Client: How does a binder grip a surface made largely of alanines, with a few leucines, a valine and some arginines among them? The target is a Desulfovibrionaceae response regulator containing a CheY-like receiver domain and an AraC-type DNA-binding domain.

The target sequence is: MNRPSVPADGAAPITSATPAAPAEGTMAPAAPPSSRRRRLLLAEDSESNRALVSLFLKNEPYDIAMAGTGREAVALFAAGPFDLVLMDMEMPEMDGCAATEAIRRLEAATGAAPTPVLMLSAHTFREYEERGRRAGCDGFLAKPINKATLVRILADLLAARPPAGPGRG

The starting 70-residue minibinder is: MSIEMELVLEVAELLNAELTEKEIRRLERKLQKLLRKGIPPHEAVSEIARIVIKIAKRKKAERNGIHHHQ

Modelled complex:
Amino acid sequence: MNRPSVPADGAAPITSATPAAPAEGTMAPAAPPSSRRRRLLLAEDSESNRALVSLFLKNEPYDIAMAGTGREAVALFAAGPFDLVLMDMEMPEMDGCAATEAIRRLEAATGAAPTPVLMLSAHTFREYEERGRRAGCDGFLAKPINKATLVRILADLLAARPPAGPGRG
Amino acid sequence: MSIEMELVLEVAELLNAELTEKEIRRLERKLQKLLRKGIPPHEAVSEIARIVIKIAKRKKAERNGIHHHQ
């Protein structure tokens, strides 16, 4: 008994899963601790992508340090502390996986707790995500970056972690 | 040389800071002072790394432009 009627094949693509244009409304994230702004480190070699992230987060209670290379990101991280790292996976010379591995080695060598690392990637293939996870990242965000998704993921990752110590800088 | 100082020198190398022997000795003395005071290793390394970043920025500016003596 072969029961399924054969649906007209042309209907299925309307299942909507269209990447939505960014909705206008901003979902308000969970508020961070009121006494201290969270410090983010952004590693991204594209000036336009750094500017975009800065714009998307301008109304959020974050201080953002910018690194244009993986090497600079690791050096700034060592000077820390940071509450979260946004790590572009695809940077020349030292890519985001190598930079994340270096960060994890610094944390291990000094006894510091792991800092959340969110990878930014133009590719969402399983192999890319496995590579990032092996390097020690805690999450992924696809490019082009969606503001609402960025704000929510940051809030979720930061809510699971107490604030880093006073950052002085 | 301590593990903490090795990490500081790795930061310097990542930034191409080209520290002089005099600068390295000063950084090492400051690092050891922090550790002797009981500052946790990650905080001590962090403080010295901030100094290395400032040195690197100053030396990069001197190489790239007309001298602005500060």
């Amino acid at each position: 008994m072969n029961r399924p009627s054969v649906p007209a094949d042309g209907a299925a693509p309307i299942t909507s899963a269209t990447p939505a244009a960014p909705a206008e409304g901003t979902m308000a994230p969970a508020a961070p601790p009121s006494s201290r702004r969270r410090r983010l480190l952004l590693a991204e070699d594209s000036e336009s992508n750094r500017a975009l992230v800065s714009l998307f987060l301008k109304n959020e209670p974050y201080d953002i340090a910018m690194a244009g290379t993986g090497r600079e990101a690791v050096a700034l991280f060592a000077a820390g502390p940071f509450d979260l790292v946004l790590m572009d996976m695809e940077m020349p010379e030292m890519d985001g996986c190598a930079a994340t591995e270096a960060i994890r080695r610094l944390e291990a060598a000094t006894g510091a707790a792991p800092t959340p690392v969110l990878m930014l990637s133009a590719h969402t293939f399983r192999e890319y995500e496995e590579r990032g996870r092996r390097a020690g990242c805690d999450g992924f965000l696809a490019k082009p970056i969606n503001k609402a998704t960025l704000v929510r993921i940051l809030a979720d990752l930061l809510a699971a972690r107490p604030p880093a110590g006073p950052g002085r800088g | 040389m301590s593990i903490e100082m090795e990490l500081v020198l790795e930061v310097a190398e990542l930034l191409n800071a080209e520290l002089t022997e005099k600068e390295i000795r000063r950084l090492e003395r400051k690092l050891q002072k922090l550790l002797r005071k009981g500052i946790p290793p990650h905080e001590a390394v962090s403080e010295i790394a901030r100094i290395v970043i400032k040195i690197a920025k100053r030396k990069k500016a001197e190489r790239n432009g007309i001298h602005h003596h500060q």

Consultant: Alanine offers only a methyl group and the backbone beside it, so shape matters. The binder's first helix lies against target R71, V74, A75, L106 and A109, and its third against L76, A78, A79, G80, T110 and A112. All structures and outcomes here are computed, and none is measured in a laboratory. Each trial is compared with the template, the best design so far.

Client: What comes of V11->S + L15->I + N16->K?

Consultant: The set is computed to be unfavorable. Binder V11 rests against target A75, whereas serine only grazes A75 and A78. I15 keeps the leucine's contact with A75. K16 loses the asparagine's faint touch on target R71, and the hydrogen bond from the binder's E13 backbone to R71 disappears. Lost nonpolar contact and repulsion between lysine and arginine are both plausible causes.

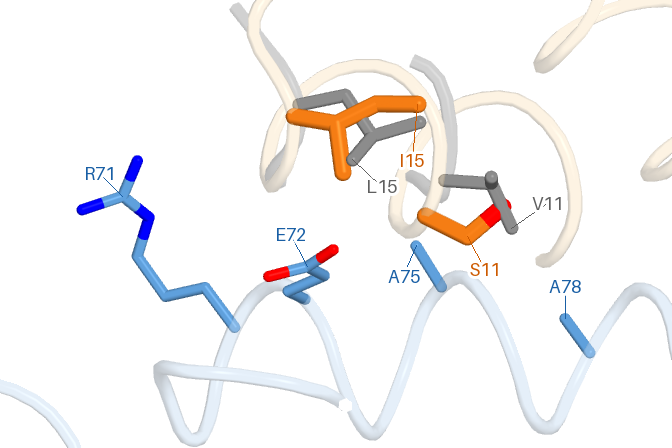
L15->I and V11->S near target R71, A75 and A78, with old side chains gray, new ones orange and target residues blue. Each close-up shows one of several predicted models, with close polar atoms joined by dashes; the discussion ignores those that don't recur across predictions.

Client: And S46->T + A49->E + R50->L?

Consultant: That is computed to be strongly unfavorable, with no reliable placement of the binder. In the template, S46 and R50 hydrogen-bond to the target backbone at A79, R50 also reaches G80, and A49 sits against A78 and A79. Leucine cannot supply arginine's side-chain bonds, and glutamate may be crowded, but the effects cannot be separated.

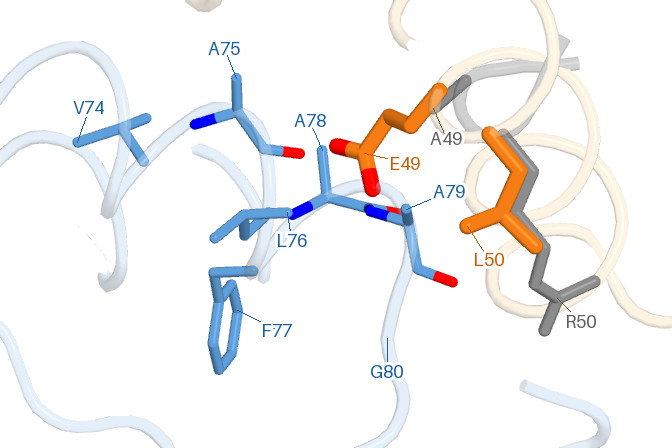
A49->E and R50->L overlaid on the template's pose, near target A78, A79 and G80.

Client: What about L14->V alone?

Consultant: It is computed to be highly unfavorable. Binder L14 lies against target R71 and V74 while its backbone hydrogen-bonds to R71. With valine the pose becomes uncertain, perhaps because the shorter side chain cannot reach far enough.

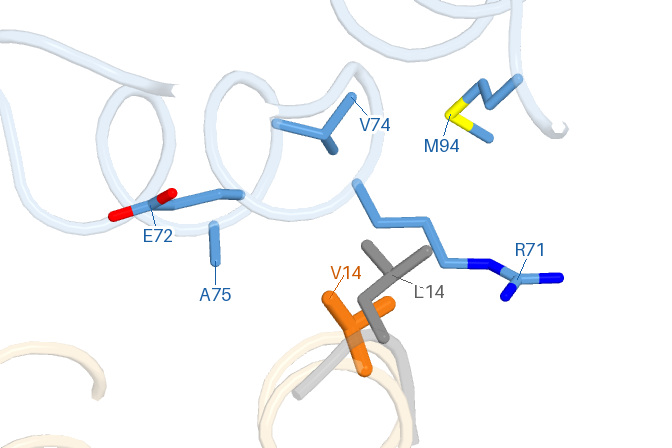
L14->V beside target R71, V74 and A75.

Client: How does V11->L + L14->E fare?

Consultant: The pair is computed to be very unfavorable, and no clear complex emerges. Glutamate might seem a partner for target R71, but it puts a charge where leucine meets the nonpolar V74. L11 also adds bulk over target A75, so either substitution could be responsible.

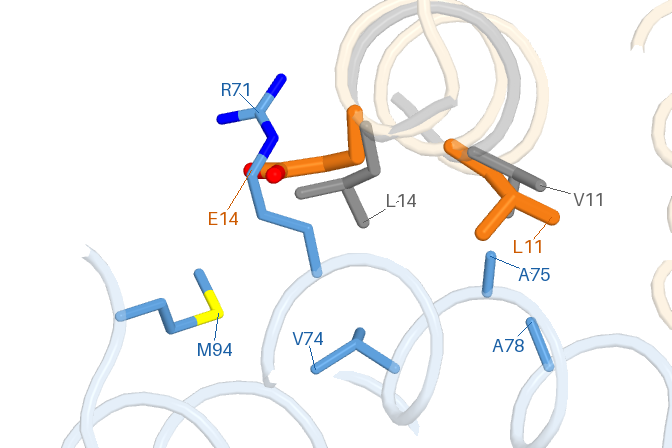
L14->E and V11->L overlaid on the template's pose, near target R71, V74 and A75.

Client: Suppose the substitution is L14->A.

Consultant: This is computed to be sharply unfavorable, leaving the binding mode undefined. Alanine suits a helix and retains the backbone group that bonds to target R71. The likely loss is therefore the leucine side chain's contact with R71 and V74.

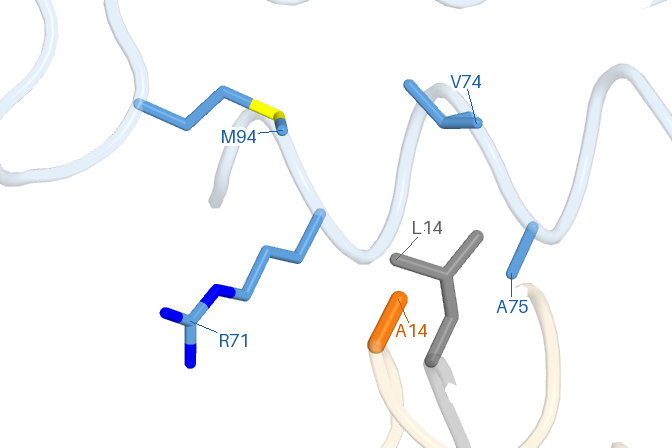
L14->A with target R71, V74 and M94.

Client: And L14->I?

Consultant: Isoleucine is also computed to be strongly unfavorable, with no dependable pose. It matches leucine in size and hydrophobicity but branches closer to the backbone. That suggests the fit against target R71 and V74 depends on leucine's particular shape.

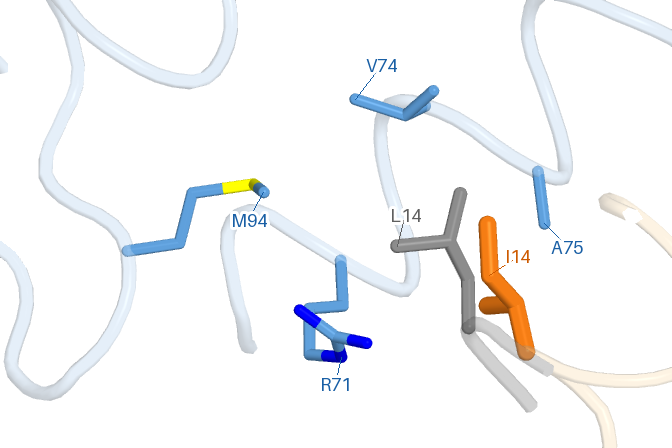
L14->I facing target R71, V74 and A75.

Client: What does N16->S + H42->F + R50->Y do?

Consultant: It is computed to be unfavorable by a wide margin, and the binder's position is unresolved. Binder N16 only brushes target R71, but H42 contacts T110 and A112, and R50 bonds to the A79 and G80 backbone. Rigid aromatic rings may suit those spots poorly, though no substitution is isolated.

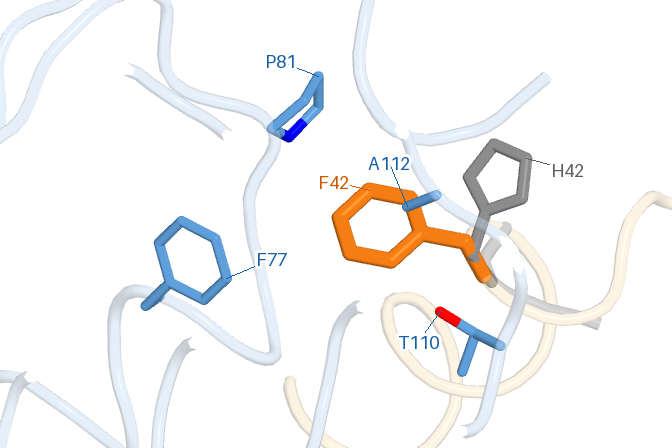
H42->F near target P81, T110 and A112.

Client: How about H42->N + K54->R?

Consultant: The pair is computed to be favorable and becomes the template. N42 keeps the histidine's contacts with target T110 and A112, and binder P41 now meets T110 too. Neither lysine nor arginine at 54 steadily touches the target. The smaller asparagine may let the helix settle closer, but the gain belongs to the pair.

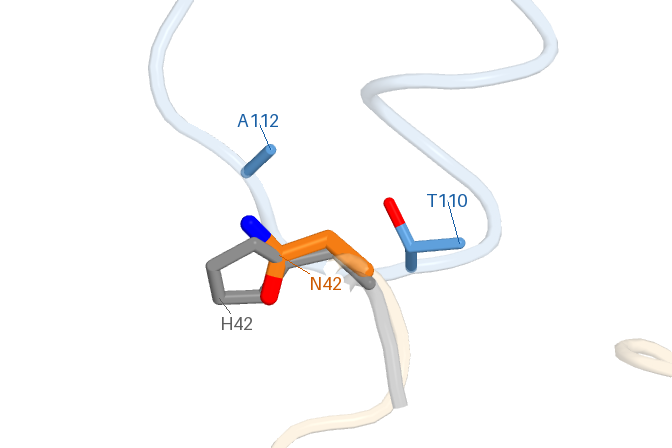
H42->N beside target T110 and A112.

Client: What happens with N16->D?

Consultant: It is computed to be unfavorable, so the template keeps N16. Aspartate turns a faint contact with target R71 into a salt bridge, and the contacts do not explain the setback. An added charge pair does not guarantee a better design.

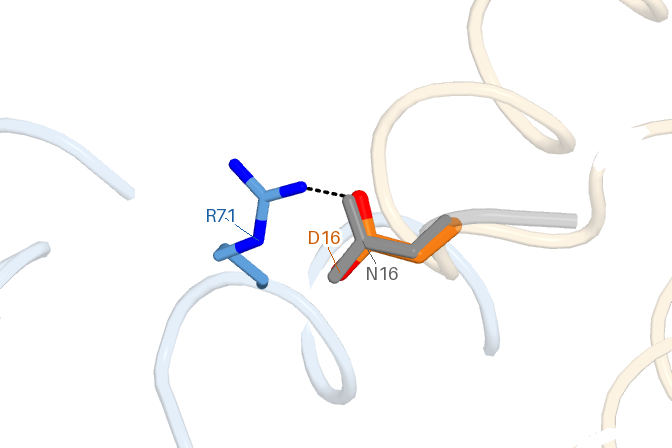
N16->D next to target R71.

Client: And L7->V?

Consultant: This substitution is computed to be favorable and is carried forward. Leucine touches target L106 and A109, and valine keeps only L106. However, binder I3 now reaches A109, and binder V45 reaches T110. Trimming one side chain apparently lets its neighbors approach the target.

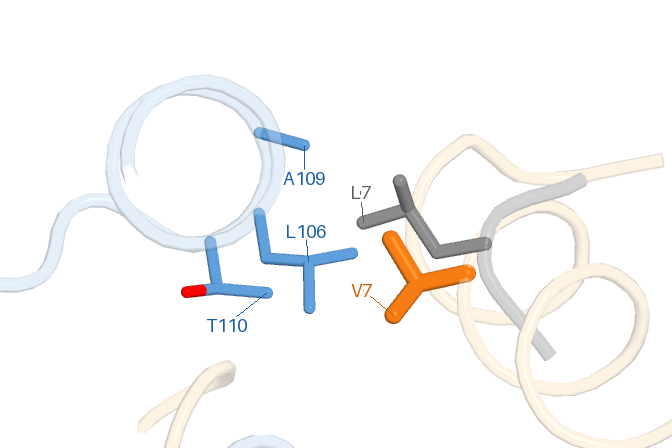
L7->V with target L106, A109 and T110.

Client: What is the result of E10->Y + N16->D + H68->V?

Consultant: Together they are computed to be favorable, and all three enter the template. Binder E10 only skims target R105 and L106, whereas tyrosine settles against L106. D16 forms its salt bridge with R71, and binder L14 gains contact with A75. Position 68 has no steady target contact before or after. A ring against leucine is an appealing explanation, since N16->D alone is unfavorable in the earlier template, but this trial does not isolate it.

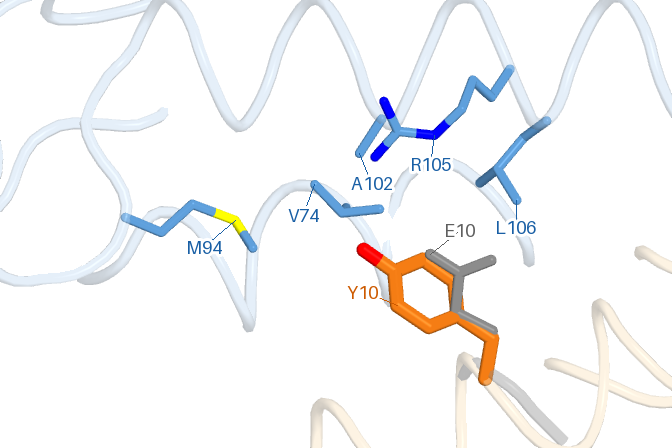
E10->Y near target A102, R105 and L106.

Client: What about V45->Y + S46->F?

Consultant: These are computed to be heavily unfavorable, with no trustworthy pose. In the template, V45 touches target T110, and S46 hydrogen-bonds to the backbone of both A79 and G80. Phenylalanine has no hydroxyl for those bonds, and the two rings probably crowd a close approach.

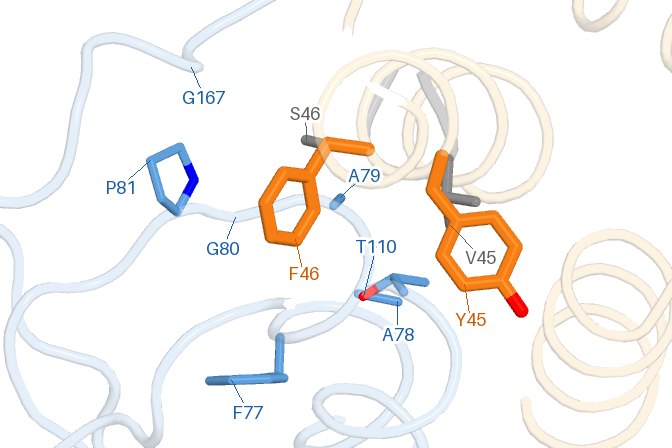
S46->F and V45->Y overlaid on the template's pose, near target A79, G80 and T110.

Client: And Y10->W + L14->N + R54->H?

Consultant: The combination is computed to be strongly unfavorable. W10 contacts target V74 and A102 instead of L106. N14 still touches target R71 but loses V74, A75 and the backbone hydrogen bond. Position 54 remains without a steady partner. The single substitutions at 14 make losing leucine a likely cause, though tryptophan may contribute.

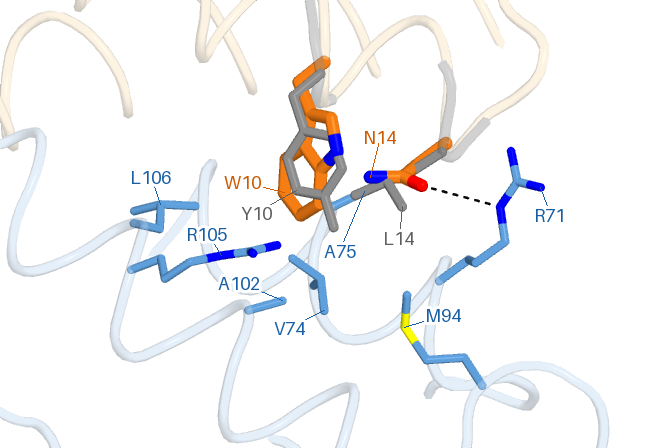
L14->N and Y10->W among target R71, V74, A102 and L106.

Client: How does A49->K fare?

Consultant: Lysine there is computed to be very unfavorable, and the complex is no longer well defined. Binder A49 lies directly against target A78 and A79. Such a meeting of alanines probably leaves little room for a long, charged side chain, which would also fit the earlier trial containing A49->E.

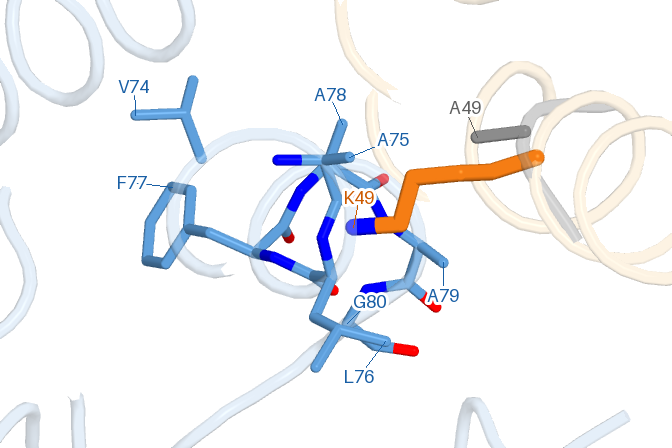
A49->K overlaid on the template's pose, near target A75, A78 and A79.

Client: What of Y10->N + L15->M + A49->E?

Consultant: They are computed to be markedly unfavorable, without a settled pose. The substitutions remove the ring against target L106, alter the side chain on A75 and put a charge against A78 and A79. Glutamate at 49 is suspect, but these changes do not show how well methionine or asparagine would do alone.

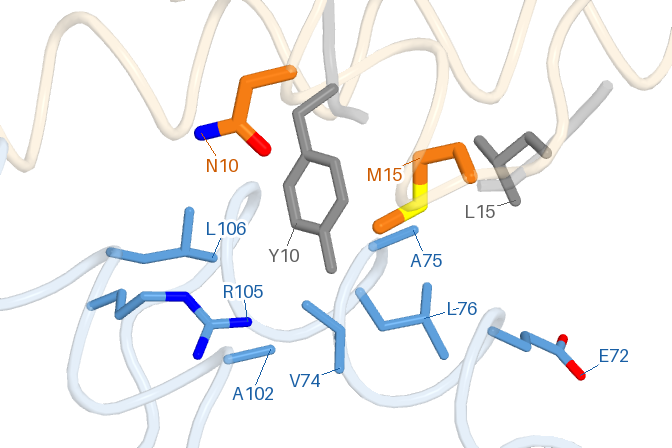
Y10->N and L15->M overlaid on the template's pose, near target A75, L76 and L106.

Client: And Y10->D by itself?

Consultant: It is computed to be strongly unfavorable. Aspartate makes no steady target contact, so the tyrosine's hold on target L106 is gone. Binder L14 also loses A75, and binder P41 loses T110. The ring seems to help seat both helices in a way that a short acid cannot.

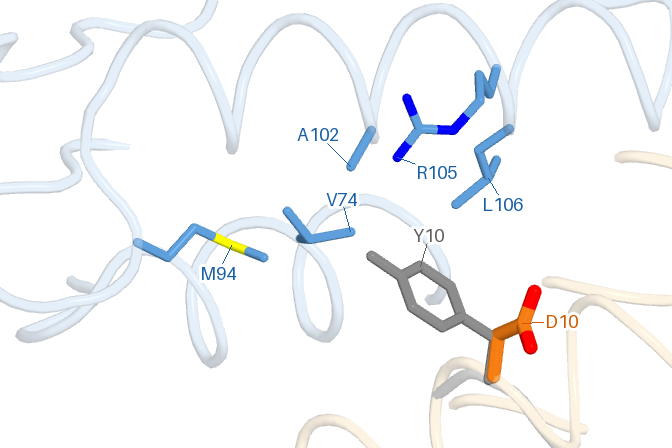
Y10->D near target A102, R105 and L106.

Client: What does I3->Y + P41->A + S46->M give?

Consultant: The outcome is computed to be highly unfavorable, with the binder's placement in doubt. In the template, I3 touches target A109, P41 touches T110, and S46 bonds to the A79 and G80 backbone. Methionine is longer than serine and lacks its hydroxyl, which could matter, as could either accompanying substitution.

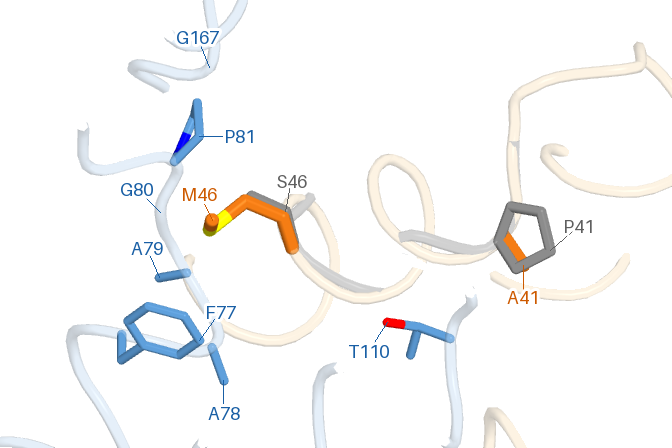
S46->M and P41->A overlaid on the template's pose, near target A79, G80 and T110.

Client: How about L14->W + R50->N?

Consultant: This pair is computed to be severely unfavorable and yields no convincing pose. Tryptophan may be too large for leucine's place against target R71, V74 and A75. Asparagine may be too short to reproduce binder R50's bonds to the A79 and G80 backbone and its contact with target G169.

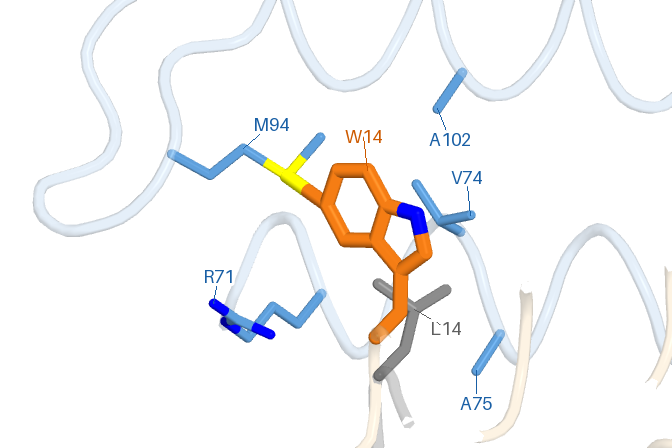
L14->W beside target R71, V74 and A75.

Client: And L15->H + N42->I + S46->I?

Consultant: These are computed to be unfavorable to a large degree, and the pose is uncertain. Histidine brings polarity to target A75, while isoleucines replace small polar residues beside T110, A112 and A79. Every variant at 46 is bulkier than serine, even the threonine that keeps a hydroxyl, so crowding is plausible. Each comes with other substitutions, however.

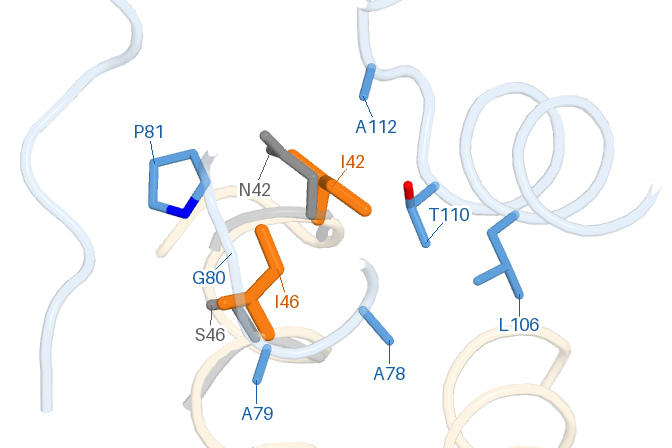
S46->I and N42->I overlaid on the template's pose, near target A79, T110 and A112.

Client: Which design comes out best?

Consultant: The template carrying L7->V + E10->Y + N16->D + H42->N + K54->R + H68->V. It is computed to be far more favorable than the start, with a confidently predicted interface, though whether it really binds is unknown.

Its sequence is: MSIEMEVVLYVAELLDAELTEKEIRRLERKLQKLLRKGIPPNEAVSEIARIVIRIAKRKKAERNGIHVHQ

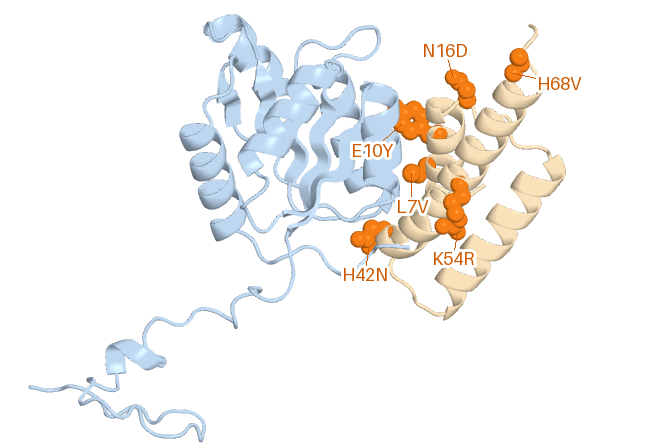
The final complex, with the target pale blue, the binder pale orange and side chains that differ from the start as orange spheres.

Client: What does this target want from a binder?

Consultant: On the binder's first helix, the predictions favor leucine at 14 against target R71, V74 and A75, with tyrosine at 10 and a compact valine at 7 against L106. Nonpolar I3 covers target A109, and V11 and L15 cover A75, though none of these three is tested alone. D16 pairs with target R71, but its own benefit is unproven.

On the third helix, they favor alanine at 49 against target A78 and A79. With less certainty, they favor serine at 46 and arginine at 50 for bonding to the A79 and G80 backbone, and a small polar residue at 42 beside T110 and A112. Binder P41 and V45 against T110, and I53 against L76, complete the contact.

The predictions argue against shortening or reshaping leucine 14, putting a short acid at 10, placing a long, charged side chain at 49 and, probably, adding bulk at 46.